Antibody replacements against the head-closure protein

The target is the head-closure protein: MNLVENITEQYDQVISLEFSRGLVQLNLIYSEVVGMWRMNVTFTRADSNEPERPINGVKLALSTTHFQHRNWPFDFAVVDTTGTGVDPYAANDFAIGRCELYFVTPKEMILIRGVDVR

The starting antibody Fv, with heavy (H:) and light (L:) chains each numbered sequentially: VH: QVQLQQSGPRLVRPSQTLSLTCAISGDSINNLLAFWSWIRQSPSRGLEWLGRTNVFLGNLNDYAVSVKSRITVNPDTSRNQFTLQLNSVTPEDTALYYCAREGRPRIFYGPYYFDYWGQGTLVTVSS VL: QSALTQPASVSGSPGQSITISCTGTSSNLFGYYPVNWYQQHPDKAPKVLLYENSKSPSGVSSRFSGSKSGNTASLTISGLQAEDQADYHCSSRPARRIYVFGGGTKLTVL

The two are predicted to dock like this:
């Protein structure tokens, strides 16, 4: 699992993640009124010039994403470093490291599901 | 049932590298629910966390700021153990060194505390 | 200097209640993280006493209780016994992935 670095407390930001299977663009959005984080995810395969149709409005909660329906070779996981089970709710939660966003491979997802769904 | 057994030298000269080993029984170094830590204790500074590793969280070795430039914590999956290396030691590194497991019930959240500790190794740094 | 402040020593008589404090000294970020408590007898490794401010692991007496308000945590030992004479350490995590211990408190049972 790899930590998504350089998340700030800006309410609307874009982060690009390059890996062997392609390019992932994250648009991270914080809603102050609701106190939650969401993301829009766009994937471009390594051998393609066009992005696939994005998945929009993914709520960031203490769980994994489930992009299997799109046959995407990745997912994300959100971690609460306090251990108290609190979803991301503050604009600075990722910037100060209370919450962490991880890029996850399919093999790692199998291991994670074997532990957490118990 | 989890036991941590420490080994390593008790006397190290200044400027040398302090190396300690922690052998794990009753659990695996590959446990997704555990971090493997080194903690030291001295009369002047009390308990001081030094660093930790987890094999499956990849590049997520965390080190205390005070030692970050000199420390390495390495897992050894073939021997079910982990090691501490502290480079360029001084007499201020004289302490009782512990290894410990930081356990939690879930990857994404849960209690974080040191539930199992090694027996301790008193390391003296002196010429 | 530890980022978590504890009194250096406390004392009490058998049967009394005593309280040991643990206060964050440098950041309101300690308000997010739970405090853990460890008991350490002479020549022994620390043993977890409380976690998540107030929760007890299996095998820990209900005489040990804990609380946290803002940046200050408290360990209370009721019905003090001679075997409670030990060092007591608080710990917490700052917002980063590191651990901090308090300076420790020596409890003397008179």
């Amino acid at each position: 699992m790899n930590l998504v670095e350089n998340i700030t407390e800006q309410y609307d930001q874009v982060i690009s993640l390059e890996f062997s299977r392609g390019l992932v663009q994250l648009n991270l959005i914080y809603s102050e009124v609701v106190g939650m984080w969401r993301m829009n995810v766009t994937f471009t395969r390594a051998d393609s010039n066009e992005p696939e149709r994005p998945i929009n409005g993914v709520k960031l909660a203490l769980s994994t994403t489930h992009f299997q329906h799109r046959n995407w070779p990745f997912d994300f996981a959100v971690v609460d470093t306090t251990g108290t089970g609190v979803d991301p709710y503050a604009a600075n939660d990722f910037a100060i490291g209370r919450c962490e966003l991880y890029f996850v491979t399919p093999k790692e997802m199998i291991l994670i599901r074997g532990v957490d769904v118990r | 049932q989890v036991q941590l057994q420490q080994s390593g030298p008790r006397l190290v000269r200044p400027s040398q590298t302090l190396s300690l080993t922690c052998a794990i029984s009753g659990d695996s170094i590959n446990n997704l629910l555990a971090f493997w830590s080194w903690i030291r204790q001295s009369p002047s500074r009390g308990l001081e966390w030094l660093g930790r590793t987890n094999v499956f969280l990849g590049n997520l070795n965390d080190y205390a700021v005070s030692v970050k430039s000199r420390i390495t914590v390495n897992p050894d999956t073939s021997r079910n153990q982990f090691t501490l290396q502290l480079n360029s030691v001084t007499p201020e590194d004289t302490a009782l060194y512990y290894c410990a497991r930081e356990g939690r019930p879930r990857i994404f959240y849960g209690p974080y505390y040191f539930d199992y500790w090694g027996q301790g190794t008193l390391v003296t740094v002196s010429s | 200097q530890s980022a978590l402040t504890q009194p250096a020593s406390v004392s009490g008589s058998p049967g009394q209640s005593i309280t040991i404090s643990c206060t964050g000294t440098s950041s309101n970020l300690f308000g997010y993280y739970p405090v853990n408590w460890y008991q350490q007898h002479p020549d022994k490794a620390p043993k977890v006493l409380l976690y998540e401010n107030s929760k007890s692991p299996s095998g820990v007496s209900s005489r040990f209780s804990g609380s946290k308000s803002g940046n200050t945590a408290s360990l209370t030992i009721s019905g003090l016994q001679a075997e409670d004479q030990a060092d007591y350490h608080c710990s917490s995590r700052p917002a980063r992935r590191i651990y901090v211990f308090g300076g420790g408190t020596k409890l003397t049972v008179l």

All structures and binding effects here are computed, and would need experiments to confirm them.

Would H:Y109S together with H:P111S, both in CDR-H3, be a gain or a loss for binding?

Result: A large predicted gain. H:Y109 rests against target L62, G83 and G85, whereas serine sits against target D80 and hydrogen-bonds to it and to the G85 backbone. H:P111 only grazes target G83, while its serine packs against T82. Nearby, H:R104 gains contact with target V79, and both it and H:G110 form hydrogen bonds to the D80 backbone. H:Y112 loses target T82, and L:Y33 loses T81.

Small polar side chains probably let CDR-H3 settle against this target loop, although this design cannot divide the credit between the replacements. Both enter the working design.

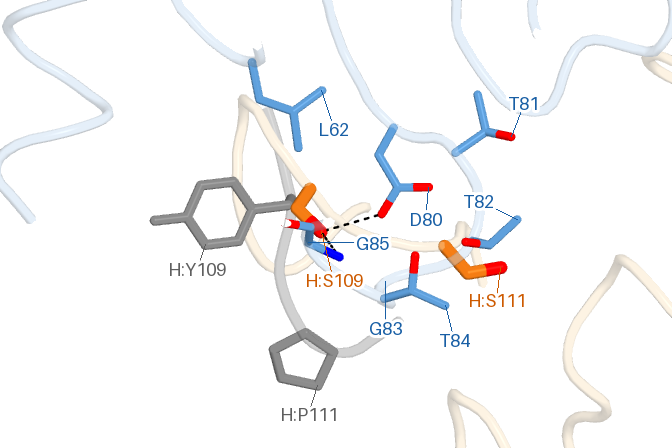
H:Y109S and H:P111S near target D80, T82, G83 and G85, with old side chains gray, new ones orange and target residues blue. Here and below, any dashes link polar atoms that lie close in one sampled model; only those that persist from model to model count as bonds in the text.

What's the verdict on H:S109L, in the same loop?

Result: Unfavourable, with much weaker predicted binding. Leucine has no hydroxyl to continue serine's hydrogen bonds with target D80 and G85, and its branched side chain may crowd them. The variant cannot be placed reliably on the target, so this explanation is an inference. The working design keeps serine.

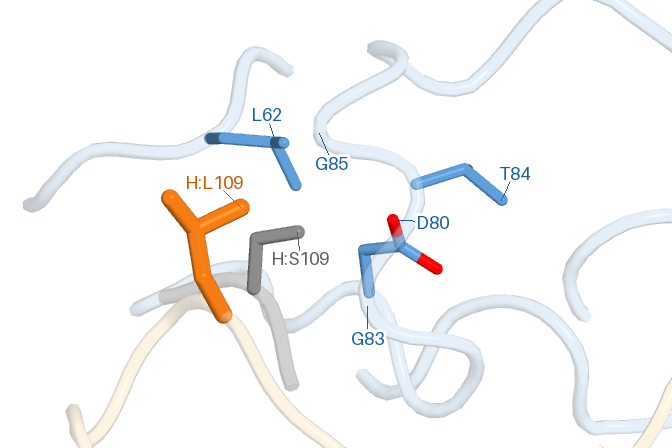
H:S109L near target L62, D80 and G85.

Does pairing L:L29W in CDR-L1 with L:R96G in CDR-L3 favour or disfavour binding?

Result: It is predicted to do neither. L:L29 touches target I96, and L:R96 touches target I96 and G97. Neither new residue holds a consistent contact, which suggests that this packing contributes little, though opposing effects could be hidden within the pair. Neither replacement is kept.

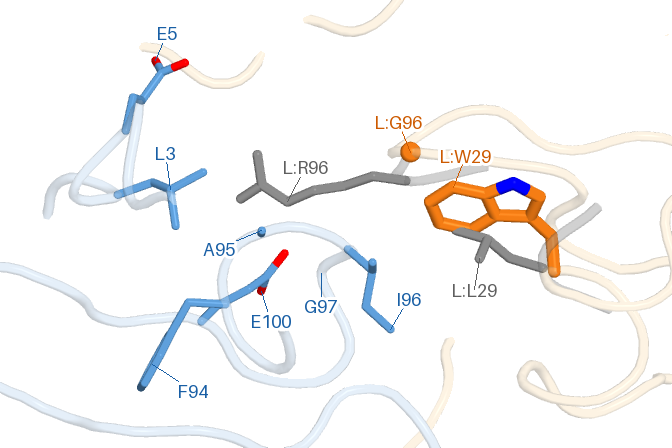
L:L29W and L:R96G near target I96 and G97.

Compare the CDR-H3 variant H:R104G with the working design: which binds more tightly?

Result: The working design does, by a wide predicted margin. The long arginine side chain lies against target V79 and hydrogen-bonds to the D80 backbone. Glycine has no such reach and may also loosen CDR-H3, but the variant has no dependable bound structure to show this. Arginine stays.

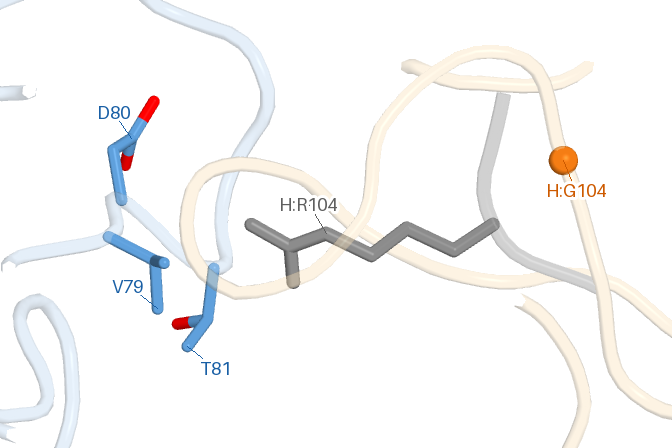
H:R104G laid onto the earlier design's pose, beside target V79, D80 and T81.

Is H:G110S, also in CDR-H3, a help, a hindrance, or neither?

Result: A major hindrance to modelled binding. Serine preserves glycine's backbone hydrogen bond with target D80, yet H:R104 loses both its V79 contact and its bond to the D80 backbone. Even a small side chain here seems to disturb the fit elsewhere in the loop. Glycine is retained.

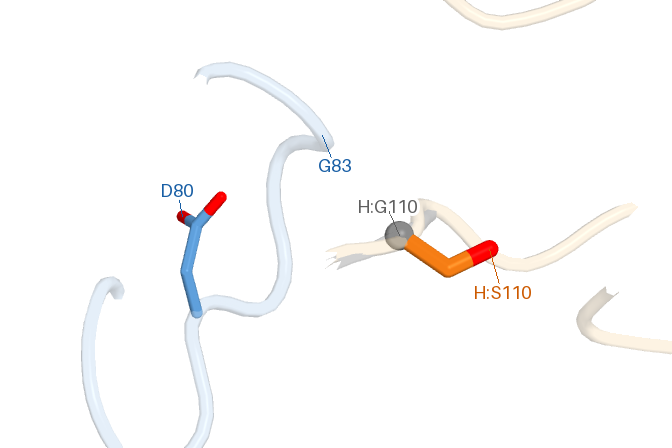
H:G110S beside target D80 and G83.

Would H:I107L, in CDR-H3, be a gain or a loss?

Result: Neither one, as computed. Isoleucine meets I112 and D116 in a helical part of the target. Leucine keeps only I112, and neighbouring H:F108 loses its own contact with that residue. A hydrophobic side chain of the same size apparently serves about as well despite these shifts. The working design is unchanged.

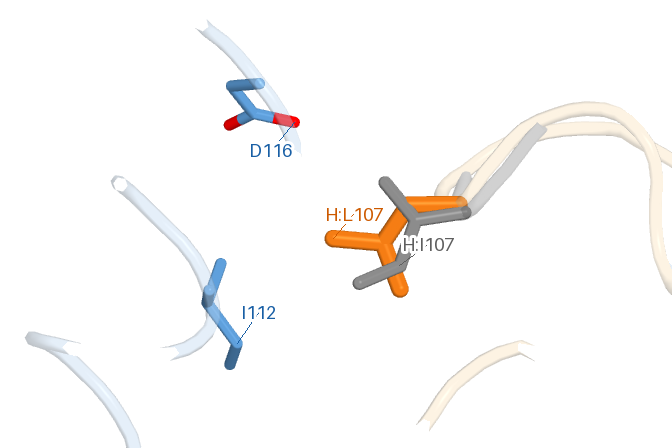
H:I107L beside target I112 and D116.

What's the verdict on L:R96P, in CDR-L3?

Result: Neutral. Predicted binding is about the same. Proline keeps arginine's contact with target I96 but gives up G97, while L:R97 picks up target L3. Together with the earlier glycine variant, this suggests that a positive charge at L:96 is dispensable. The replacement is not carried forward.

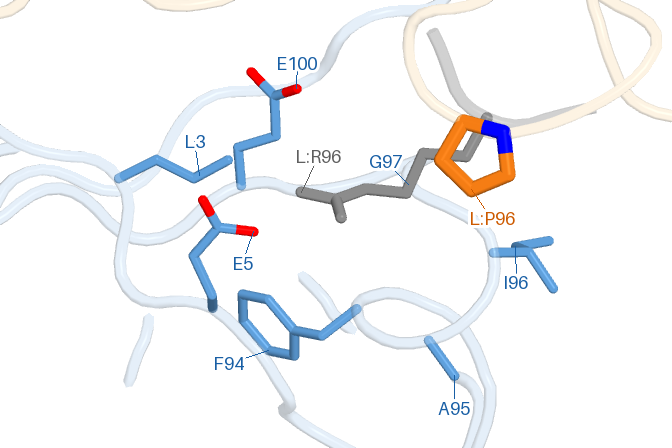
L:R96P near target L3, I96 and G97.

Does H:G110R, back in CDR-H3, favour or disfavour binding?

Result: It strongly disfavours binding in the prediction. Glycine lies close enough to target D80 for their backbones to hydrogen-bond. Arginine might seem a good partner for an aspartate, but there is probably too little room for it. No trustworthy bound arrangement emerges, and glycine stays.

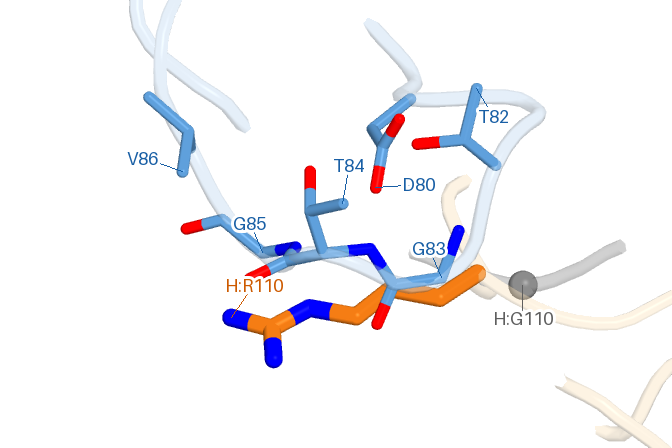
H:G110R laid onto the earlier design's pose, near target D80, T82 and G83.

Which binds more tightly, the CDR-H3 variant H:I107H or the working design?

Result: The working design is expected to bind far more tightly. Histidine retains target I112, adds V79, and trades packing against D116 for a hydrogen bond from its own backbone. Meanwhile, H:F108 loses target L62. These contacts alone do not explain so large a drop. One possibility is that the polar ring is costly to bury beside valine and isoleucine. Histidine is set aside.

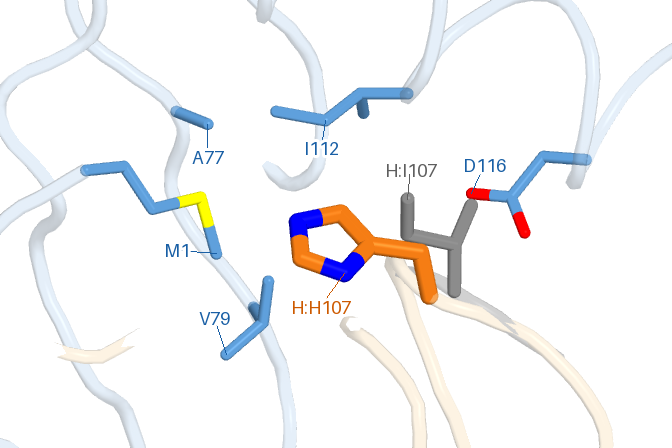
H:I107H near target V79, I112 and D116.

Would you call H:G110D, in CDR-H3, a help, a hindrance, or neither?

Result: A large predicted hindrance. Aspartate adds bulk and negative charge where glycine bonds to the backbone of the acidic target D80. Its own contacts are too uncertain to describe. Repulsion may contribute, but neutral serine and positive arginine also fare badly, so limited space or backbone shape is the likelier common cause. The working design keeps glycine.

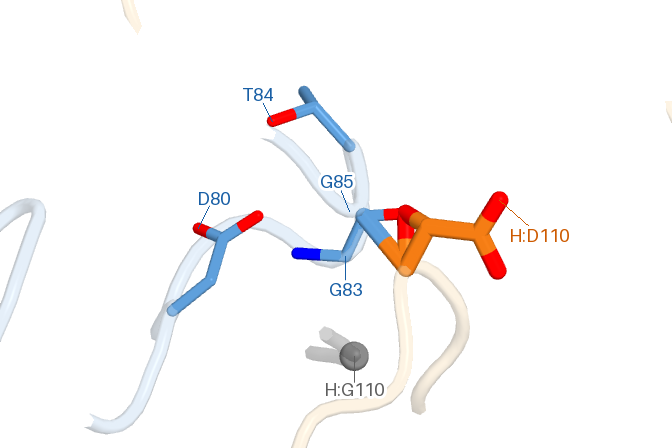
H:G110D near target D80, G83, T84 and G85.

Would L:Y33F, in CDR-L1, be a gain or a loss?

Result: A predicted gain. Tyrosine hydrogen-bonds to the backbone of target I96. Phenylalanine gives up that bond and packs against target T82, G97 and R98. Without the hydroxyl, the ring may be free to sit more snugly, which could outweigh a hydrogen bond that has to compete with water. L:Y33F joins the working design.

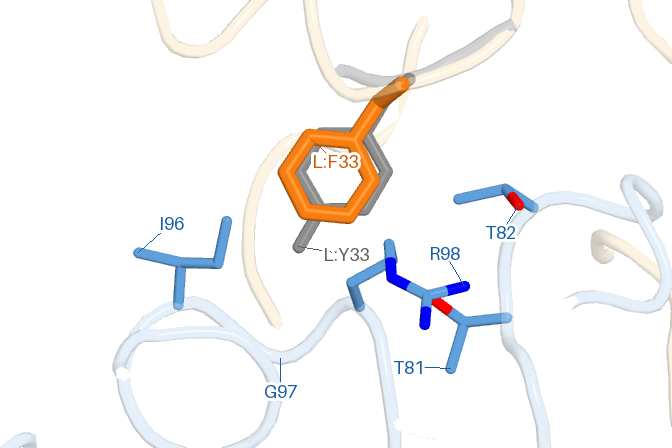
L:Y33F among target T82, I96, G97 and R98.

What's the verdict on H:S109G, in CDR-H3?

Result: Unfavourable, with far weaker computed binding. Glycine merely brushes target D80 and G83, and serine's hydrogen bonds to D80 and G85 disappear. H:F108 also loses target L62, and a new bond from the H:I107 backbone to target D116 evidently does not compensate. Taken with leucine and the original tyrosine, this suggests that the position needs both compactness and a well-placed hydroxyl. Serine remains.

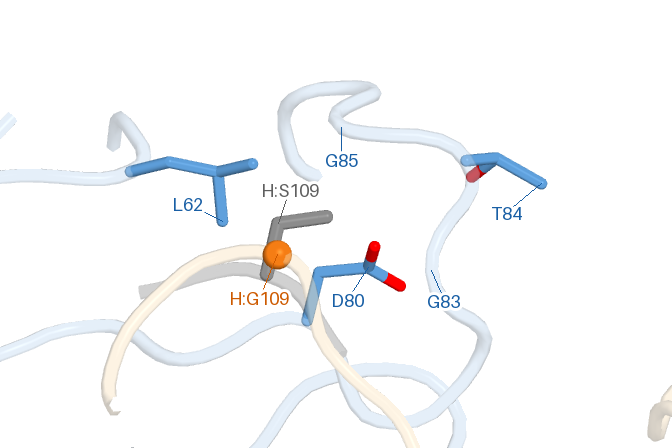
H:S109G near target D80, G83 and G85.

Does H:G110Y, at the next position, favour or disfavour binding?

Result: It is predicted to disfavour binding heavily. The model finds no convincing placement for this variant. A large ring plausibly obstructs the close backbone approach that glycine makes to target D80, in keeping with the other side chains tried here. Tyrosine is not adopted.

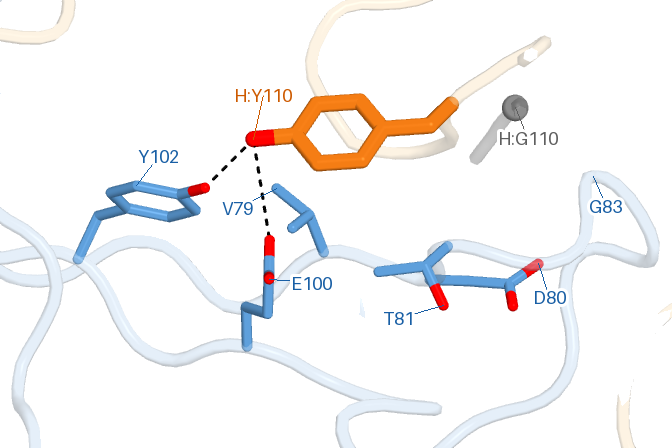
H:G110Y near target V79, D80, T81 and G83.

Compare H:I107F, in CDR-H3, with the working design: which binds more tightly?

Result: The H:I107F variant, according to the prediction. In the current working design, isoleucine touches only target I112. Phenylalanine keeps that contact and extends to target M1 and V79, although H:F56 loses its packing against M1 and E108. The larger nonpolar ring appears to span this hydrophobic patch. Histidine also reaches V79 yet fares much worse, so polarity probably matters as well as reach. H:I107F is kept.

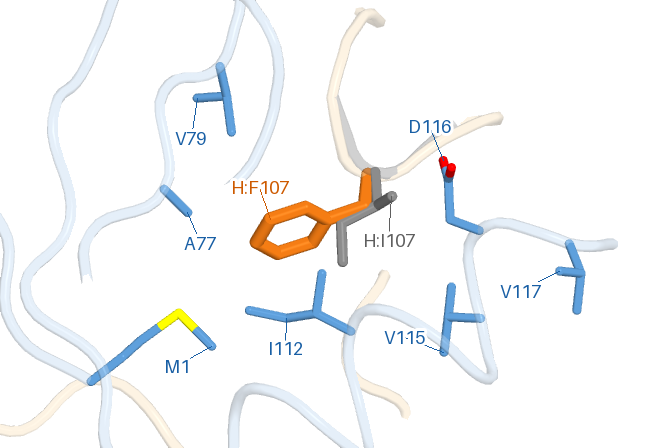
H:I107F among target M1, V79 and I112.

The best design overall carries H:I107F, H:Y109S, H:P111S and L:Y33F. It is predicted to bind far better than the start, and its interface is modelled with confidence.

Its sequence is: VH: QVQLQQSGPRLVRPSQTLSLTCAISGDSINNLLAFWSWIRQSPSRGLEWLGRTNVFLGNLNDYAVSVKSRITVNPDTSRNQFTLQLNSVTPEDTALYYCAREGRPRFFSGSYYFDYWGQGTLVTVSS VL: QSALTQPASVSGSPGQSITISCTGTSSNLFGYFPVNWYQQHPDKAPKVLLYENSKSPSGVSSRFSGSKSGNTASLTISGLQAEDQADYHCSSRPARRIYVFGGGTKLTVL

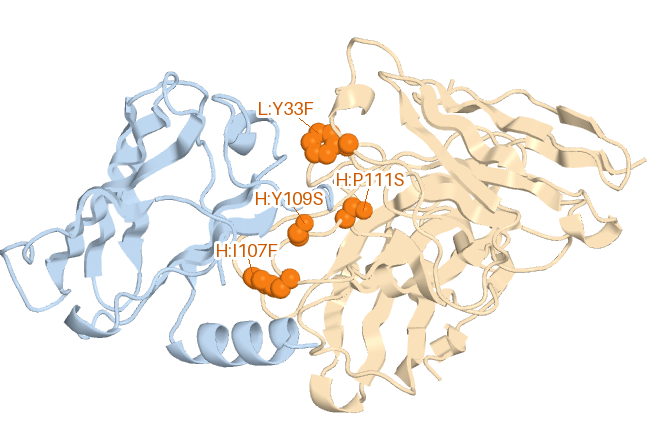
The whole final complex, with the target pale blue, the binder pale orange and side chains that differ from the start as orange spheres.

The predictions favour a binder whose CDR-H3 fits closely against the target loop from D80 to G85. That means arginine at H:104 to reach the D80 backbone, serine at H:109 to bond with D80 and G85, and glycine at H:110 for a close backbone approach. Serine at H:111 meets target T82, though its separate contribution is untested. H:F108, never replaced, also bonds to the D80 backbone and packs against target L62 to T64, I112 and D116.

Around this polar centre, the predictions favour nonpolar rings: phenylalanine at H:107 against target M1, V79 and I112, and at L:33 against target T82, G97 and R98. Positions L:29 and L:96 appear more tolerant. The changes to avoid are adding a side chain at H:110, removing the one at H:104, exchanging the H:109 serine for leucine or glycine, and placing polar histidine at H:107.